Target, UPF0215 protein DRO36_02285 from a Candidatus Bathyarchaeota archaeon: MWCCFCSSSRKIWVENLSFFRLHGVKREIRVVGIDDGNFFLRGVGKVNLVGVVFRGGEWVDGVLRTKIDVDGFDATKKIVKMVRESNHYGQIRVLMLTKICFGRSNIVDVEKVFRGVKRPVIVFMRKPLNMGRLKLRVKDTKNETEKLRVLENLKKEFLRIGKDFWMLLFGVERFDAEKILEITLKNTLPEPLRVARLVALSLNRLKT

Starting binder, a 112-residue nanobody numbered sequentially along its chain: EVQLVESGGGLVQAGGSLRLSCVASGITSSLENMAWYRQPPGNERDWVATIIDDIKVYADSVKGRFTVSRDNAKNTLYLQMNSLEPEDTATYYCWDIDNDIWGQGTLVTVSS

Predicted structure:
Amino acid sequence: MWCCFCSSSRKIWVENLSFFRLHGVKREIRVVGIDDGNFFLRGVGKVNLVGVVFRGGEWVDGVLRTKIDVDGFDATKKIVKMVRESNHYGQIRVLMLTKICFGRSNIVDVEKVFRGVKRPVIVFMRKPLNMGRLKLRVKDTKNETEKLRVLENLKKEFLRIGKDFWMLLFGVERFDAEKILEITLKNTLPEPLRVARLVALSLNRLKT
Amino acid sequence: EVQLVESGGGLVQAGGSLRLSCVASGITSSLENMAWYRQPPGNERDWVATIIDDIKVYADSVKGRFTVSRDNAKNTLYLQMNSLEPEDTATYYCWDIDNDIWGQGTLVTVSS
Repeated sequence: MWCCFCSSSRKIWVENLSFFRLHGVKREIRVVGIDDGNFFLRGVGKVNLVGVVFRGGEWVDGVLRTKIDVDGFDATKKIVKMVRESNHYGQIRVLMLTKICFGRSNIVDVEKVFRGVKRPVIVFMRKPLNMGRLKLRVKDTKNETEKLRVLENLKKEFLRIGKDFWMLLFGVERFDAEKILEITLKNTLPEPLRVARLVALSLNRLKT
Repeated sequence: EVQLVESGGGLVQAGGSLRLSCVASGITSSLENMAWYRQPPGNERDWVATIIDDIKVYADSVKGRFTVSRDNAKNTLYLQMNSLEPEDTATYYCWDIDNDIWGQGTLVTVSS
């Protein structure tokens, strides 16, 4: 069937394709929610970025942490590293984010996250991204040109879900993303994102 | 008005144990989303442990030695501290994340 060692093509090739696309959704699906806790905009240095691995919407399997530079441009690589190096990587099926801007102006290239982690990514939002505000946010910050390029290259359509939610989807179809939302949403946020936000807030409250 | 009052601090020898309590008084606290911080003498407050619903997260320096827990019937958050080291000497604060309310702190001194 599948072999990671024996052939140059079959198992390795199919695994790469499978990790780029989600195929079916079970209630116990492993989802990691990633957030920085709505960091207060002051100071310099590093802030914690937290990933919380959920089994569906019910159980936490693990908590992942990394640090990113306030106003940096390292969040993309730090997310990829944190997830791929975790003990949960093999079981994680989907990443969830609430935004693409962390640590005040640390812009995430979500396409690079998707390709680097080799797992679908859902950006779950209450409002479509305001590209004008994001461009103002990165103005006069380190790596401004590179950050602007990421924003300009983002061509994905915002998908409206019900009246109050929007999603950007990478490697997952709308139908499956809606199922993941149904499994994980308790109130205004999917549980992996709600818990990640609160944990990150608890770690970042007094750090700048 | 919600108030948090920490207690259970004191002097203890290295290797010992201590259990801190954080009692919420007032009408609205659920203690669902809480954290413990500590402030060593002459230093800034530093994160110790977090409890979100039933999910517990610990700073690397205390993992395996400290346990956070909640007793909803008593409206009390606990921090069980085992295998205490002199570096654990600090004023310990509980924090209600939802309401952004801090207690006044309880001093823990670990002698060598």

The site comprised the target's helical residues E191, R194, V195, L198, V199, L201, S202, L203 and R205, together with strand residues V60, V63 and R65 and loop residue L206. The nanobody met it with both CDR and framework side chains. All structures were computed, and every binding outcome is a prediction from those models rather than a measurement. Each candidate was made from, and compared with, the best design so far, called the template.

The first candidate changed V to I at position 57, in CDR2, where the valine lay against target V63 and V199. Predicted affinity for the target improved. The isoleucine kept the same partners, and its extra carbon may have filled the space between them more fully. This candidate became the template.

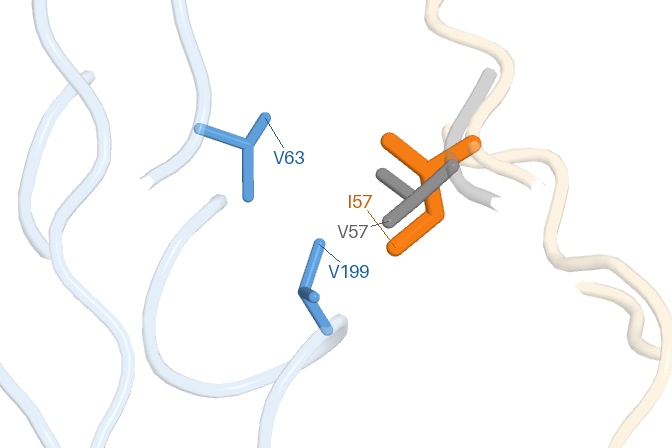
V to I at position 57 beside target V63 and V199, with the old side chain gray, the new one orange and target residues blue. Dashes in these pictures mark polar contacts in a single prediction; the discussion ignores those that don't recur across predictions.

Next came T to S at position 50, a CDR2 residue that both hydrogen-bonded to target S202 and packed against it. For this variant, the interface was predicted to bind far worse, and no reliable pose emerged. Serine retains the hydroxyl but lacks the methyl branch, which may have supplied packing and held the hydroxyl in position.

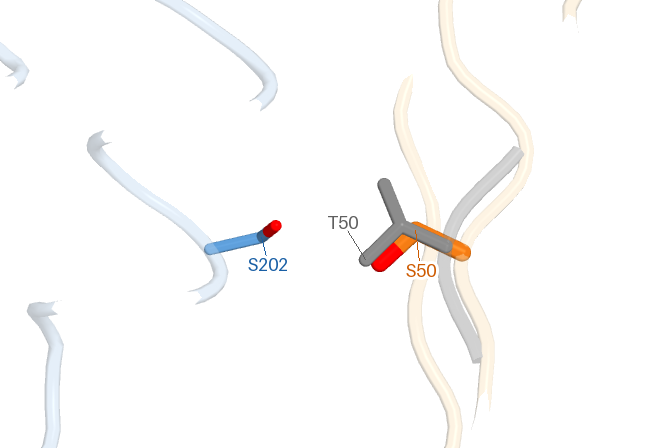
T to S at position 50, overlaid on the template's pose, with target S202.

I to A at position 52 shortened a CDR2 side chain that rested on target L198. All told, the variant was expected to bind much more weakly. It could not be placed with confidence, plausibly because alanine was too short to cover the leucine and shield it from water.

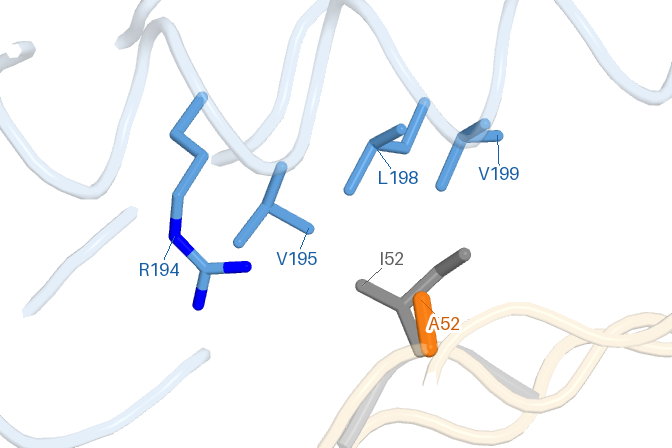
I to A at position 52, overlaid on the template's pose, with target R194, V195, L198 and V199.

T to V at position 50 replaced the hydroxyl that bonded to target S202 with a methyl group. With this mutation, the binder gripped the target worse in the model. Valine still packed against S202, but the hydrogen bond was gone, the likeliest cost. Elsewhere, binder I52 gained target V199, binder I55 and I97 lost target V195 and L201 respectively, and binder D53 no longer lay near the like-charged target E191.

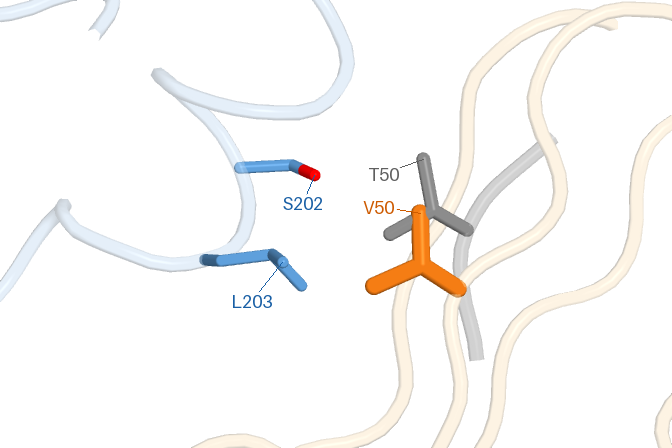
T to V at position 50, with target S202 and L203.

In CDR1, N to Y at position 33 enlarged a residue that only grazed target L198. Following this mutation, the binder was predicted to bind far less tightly, and its placement was uncertain. A position so close to the helix may have had no room for an aromatic ring.

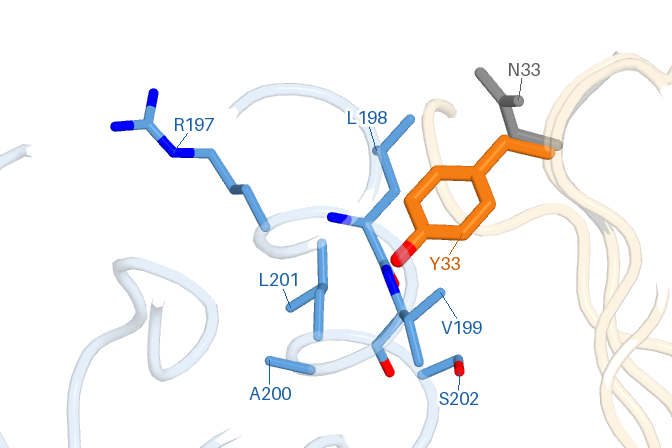
N to Y at position 33, overlaid on the template's pose, with target residues R197 through S202.

D to W at position 100 altered the CDR3 residue that formed a salt bridge with target R205. Predicted affinity worsened sharply, with no dependable model of the complex. Tryptophan can stack on arginine but cannot balance its charge; the lost charge, the added bulk or both could have been responsible.

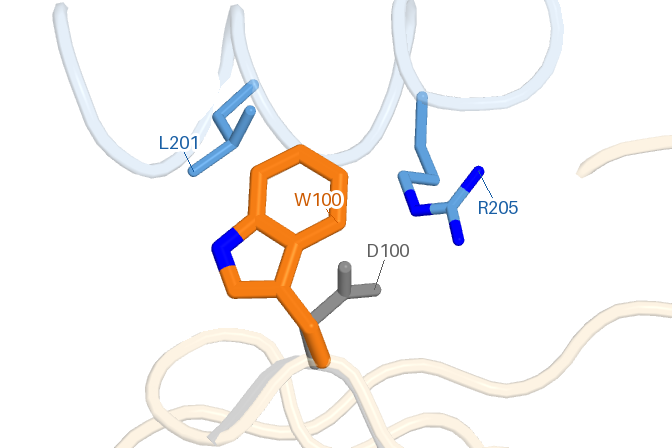
D to W at position 100, overlaid on the template's pose, with target L201 and R205.

Also in CDR3, W to Y at position 95 exchanged the ring that lay across target L201, S202 and R205. The computed interface bound far worse, and the pose was left unresolved. Tyrosine's smaller ring probably could not cover the same stretch of helix as the broad indole.

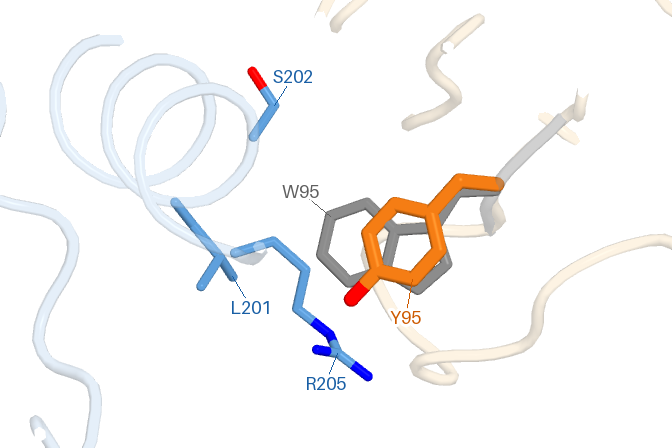
W to Y at position 95, overlaid on the template's pose, with target L201, S202 and R205.

I to F at position 57 put an aromatic side chain where isoleucine contacted target V63 and V199. Overall, the variant was predicted to bind much more weakly and yielded no trustworthy pose. Although hydrophobic, the rigid ring was presumably too large or too flat for the space between the valines.

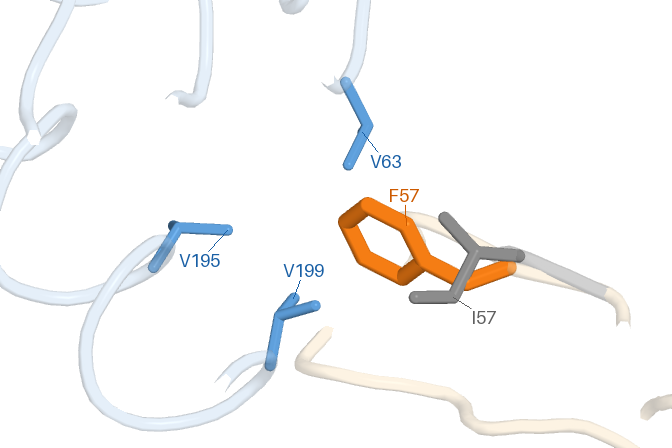
I to F at position 57, overlaid on the template's pose, with target V63, V195 and V199.

E to N at position 32 removed a negative charge from a CDR1 residue with no persistent target contact. With this mutation, the binder's predicted grip was far better. The asparagine made no lasting contact either, so the contacts did not explain the gain; an effect on loop shape or longer-range electrostatics was possible. The mutation joined I57 in the template.

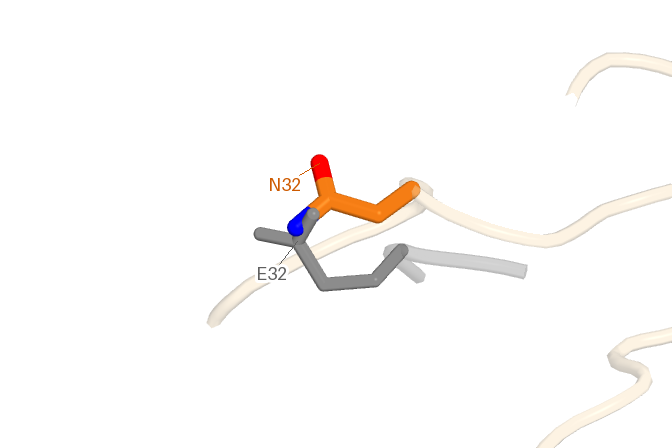
E to N at position 32, with no target residue near enough to be drawn.

I to L at position 55 moved the branch point of a CDR2 side chain that touched target V60 and V195. Afterward, the binder was expected to bind more tightly. Leucine kept V60 and traded V195 for V63. Since the two side chains are isomers, shape was the likely cause, with leucine's forked tip better suited to the strand valines. The template now also carried L55.

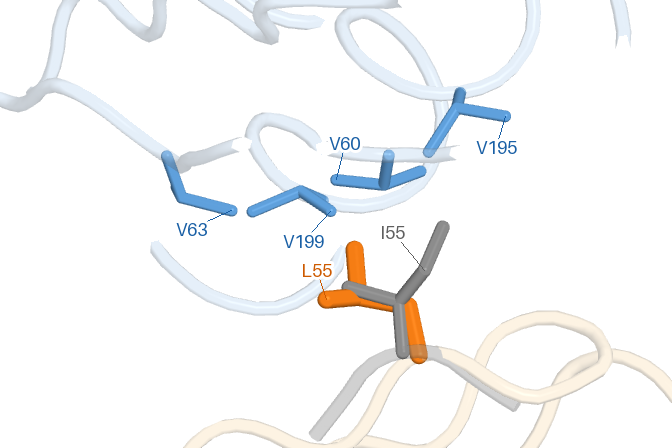
I to L at position 55, with target V60, V63, V195 and V199.

L to N at position 55 placed a polar amide of similar size where leucine met target V60 and V63. Predicted affinity fell steeply. Asparagine held no stable contact and the pose shifted, with binder W95 losing target L201 and binder W102 losing target R205 and L206. Valine side chains offer an amide no hydrogen-bonding partner, and the loss of this hydrophobic anchor apparently unsettled the wider interface.

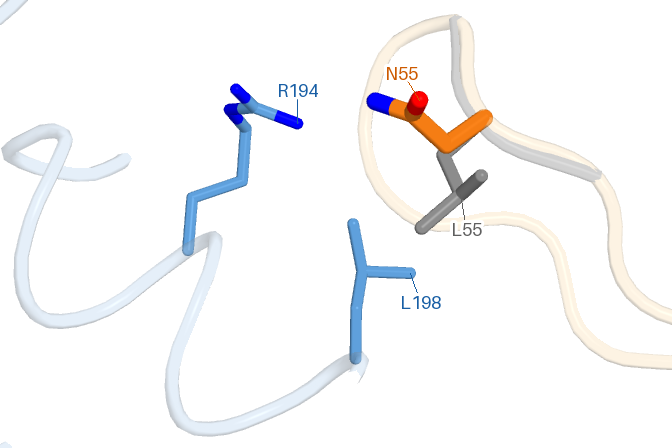
L to N at position 55, with the template overlaid on the new pose and target R194 and L198 shown.

A to I at position 35 added bulk to a CDR1 residue in marginal contact with target S202. For this variant, the modeled interface bound far worse. Isoleucine did pack against S202, but binder I97 lost target L201, and binder W102 lost target R205 and L206. The larger side chain probably acted as a wedge, making a local contact at the expense of others.

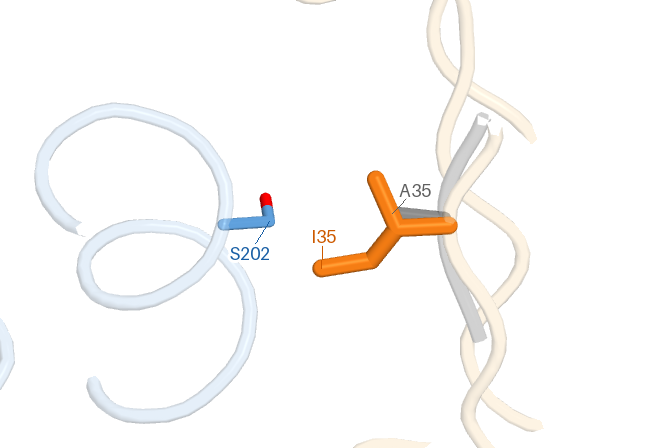
A to I at position 35, with target S202.

I to V at position 57 restored the original residue where isoleucine, in the current template, touched only target V199. On balance, the variant was predicted to bind about the same. Valine kept that contact. Isoleucine's earlier advantage may have depended on its surroundings, since binder L55 now covered target V63. The template retained I57.

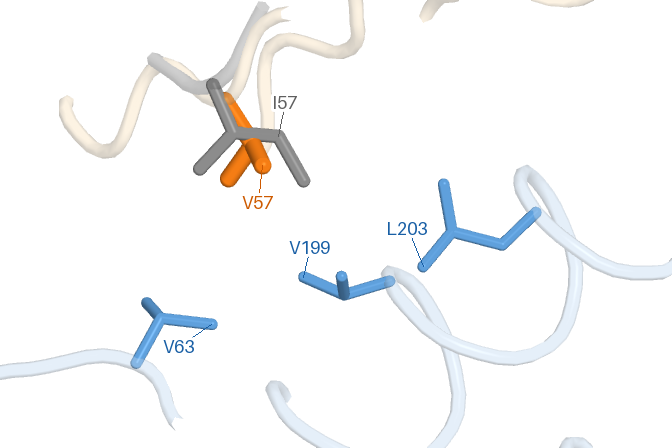
I to V at position 57, with target V63, V199 and L203.

L to V at position 55 shortened the side chain spanning target V60 and V63. With valine there, the binder's computed grip was worse. It reached V60 but not V63, and new contacts of binder I52 with target V199 and binder I57 with target L203 did not compensate. Together with the isoleucine and asparagine results, this suggested a need for both nonpolar character and leucine's reach.

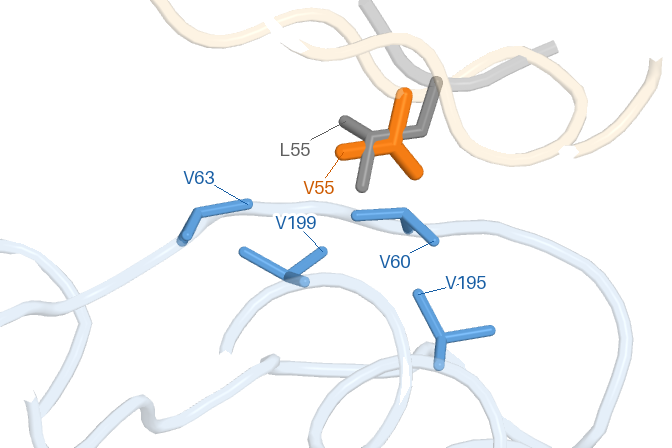
L to V at position 55, with target V60, V63, V195 and V199.

I to S at position 57 introduced a small polar residue in place of the one resting on target V199. Following this mutation, predicted binding was far less tight, and no convincing pose was found. Serine probably left the valine poorly covered. With phenylalanine also disfavored, the position appeared to suit a medium-sized aliphatic side chain.

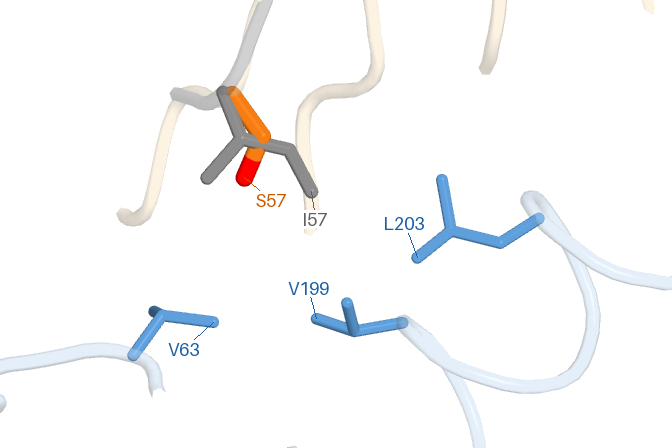
I to S at position 57, overlaid on the template's pose, with target V63, V199 and L203.

T to I at position 50 substituted a larger, nonpolar residue for the threonine bonded to target S202. Predicted affinity worsened. Isoleucine packed against target S202 and L203, while binder I52 gained target V199 and binder W95 gained target S202, yet the added packing seemingly did not repay the lost hydrogen bond. Both valine and isoleucine cost less than serine had, suggesting that threonine's branched shape mattered even more than its hydroxyl.

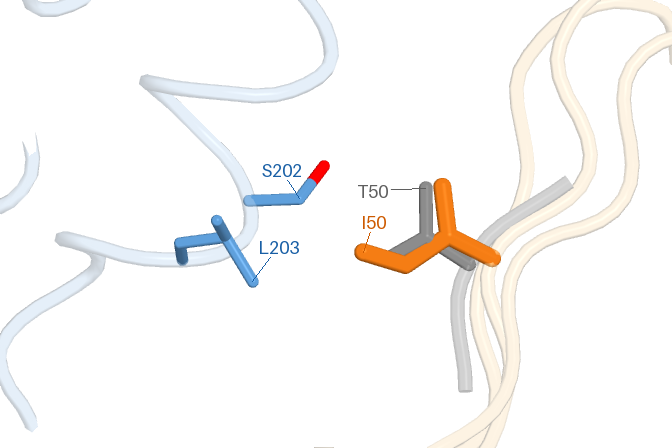
T to I at position 50, with target S202 and L203.

N to L at position 33 made nonpolar a residue that lightly brushed target R194 and L198. For this variant, the interface was predicted to bind far worse, without a credible pose. Leucine is close to asparagine in size, so bulk alone was unlikely to explain both results at this position. The amide may have supported the binder's own loop structure, although the target contacts did not settle this.

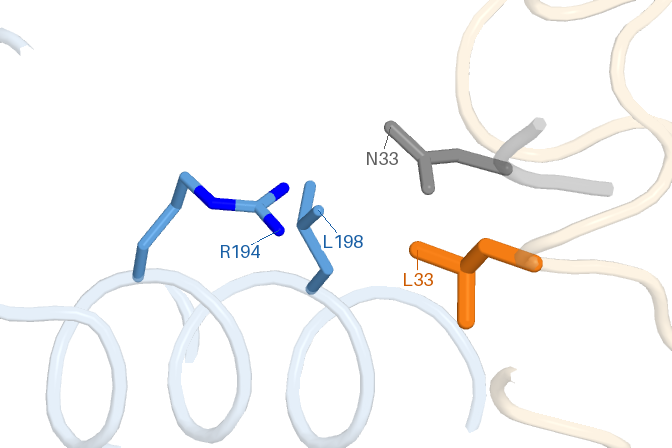
N to L at position 33, with target R194 and L198.

The best design overall combined E to N at position 32, I to L at position 55 and V to I at position 57. It was predicted to bind far better than the starting nanobody, with a confidently modeled interface.

Final sequence: EVQLVESGGGLVQAGGSLRLSCVASGITSSLNNMAWYRQPPGNERDWVATIIDDLKIYADSVKGRFTVSRDNAKNTLYLQMNSLEPEDTATYYCWDIDNDIWGQGTLVTVSS

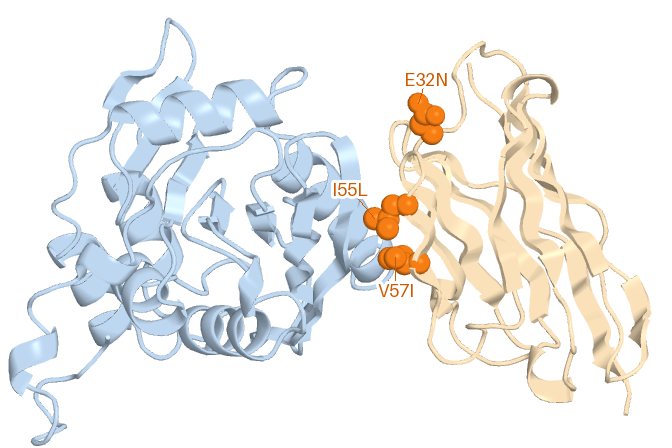
The final complex, with the target pale blue, the binder pale orange and the side chains that differ from the start as orange spheres.

The predictions favored closely fitted aliphatic side chains from CDR2: I52 against target V195 and L198, L55 against target V60 and V63, and isoleucine or valine at position 57 against target V199. Target S202 was best served by binder T50, which offered both a branch and a hydrogen bond. In CDR3, the models preferred the broad ring of W95 over target L201 and R205, and the acidic D100 paired with R205. In CDR1, they favored asparagine at positions 32 and 33, for reasons the contacts left unclear, and a small alanine at position 35.

Other binder contacts persisted but were not tested by mutation. D53 formed a salt bridge with target R194 despite lying near target E191, I97 touched target L201, and W47 touched target L203. Y37, R45 and W102 gathered around target L206, with Y37 also hydrogen-bonding to the backbone of target S202. The predictions argued against polar residues at binder positions 55 and 57, shortened side chains at 50, 52 and 55, added bulk at 33, 35, 57 and 100, and giving up the hydrogen bond at 50 for extra packing.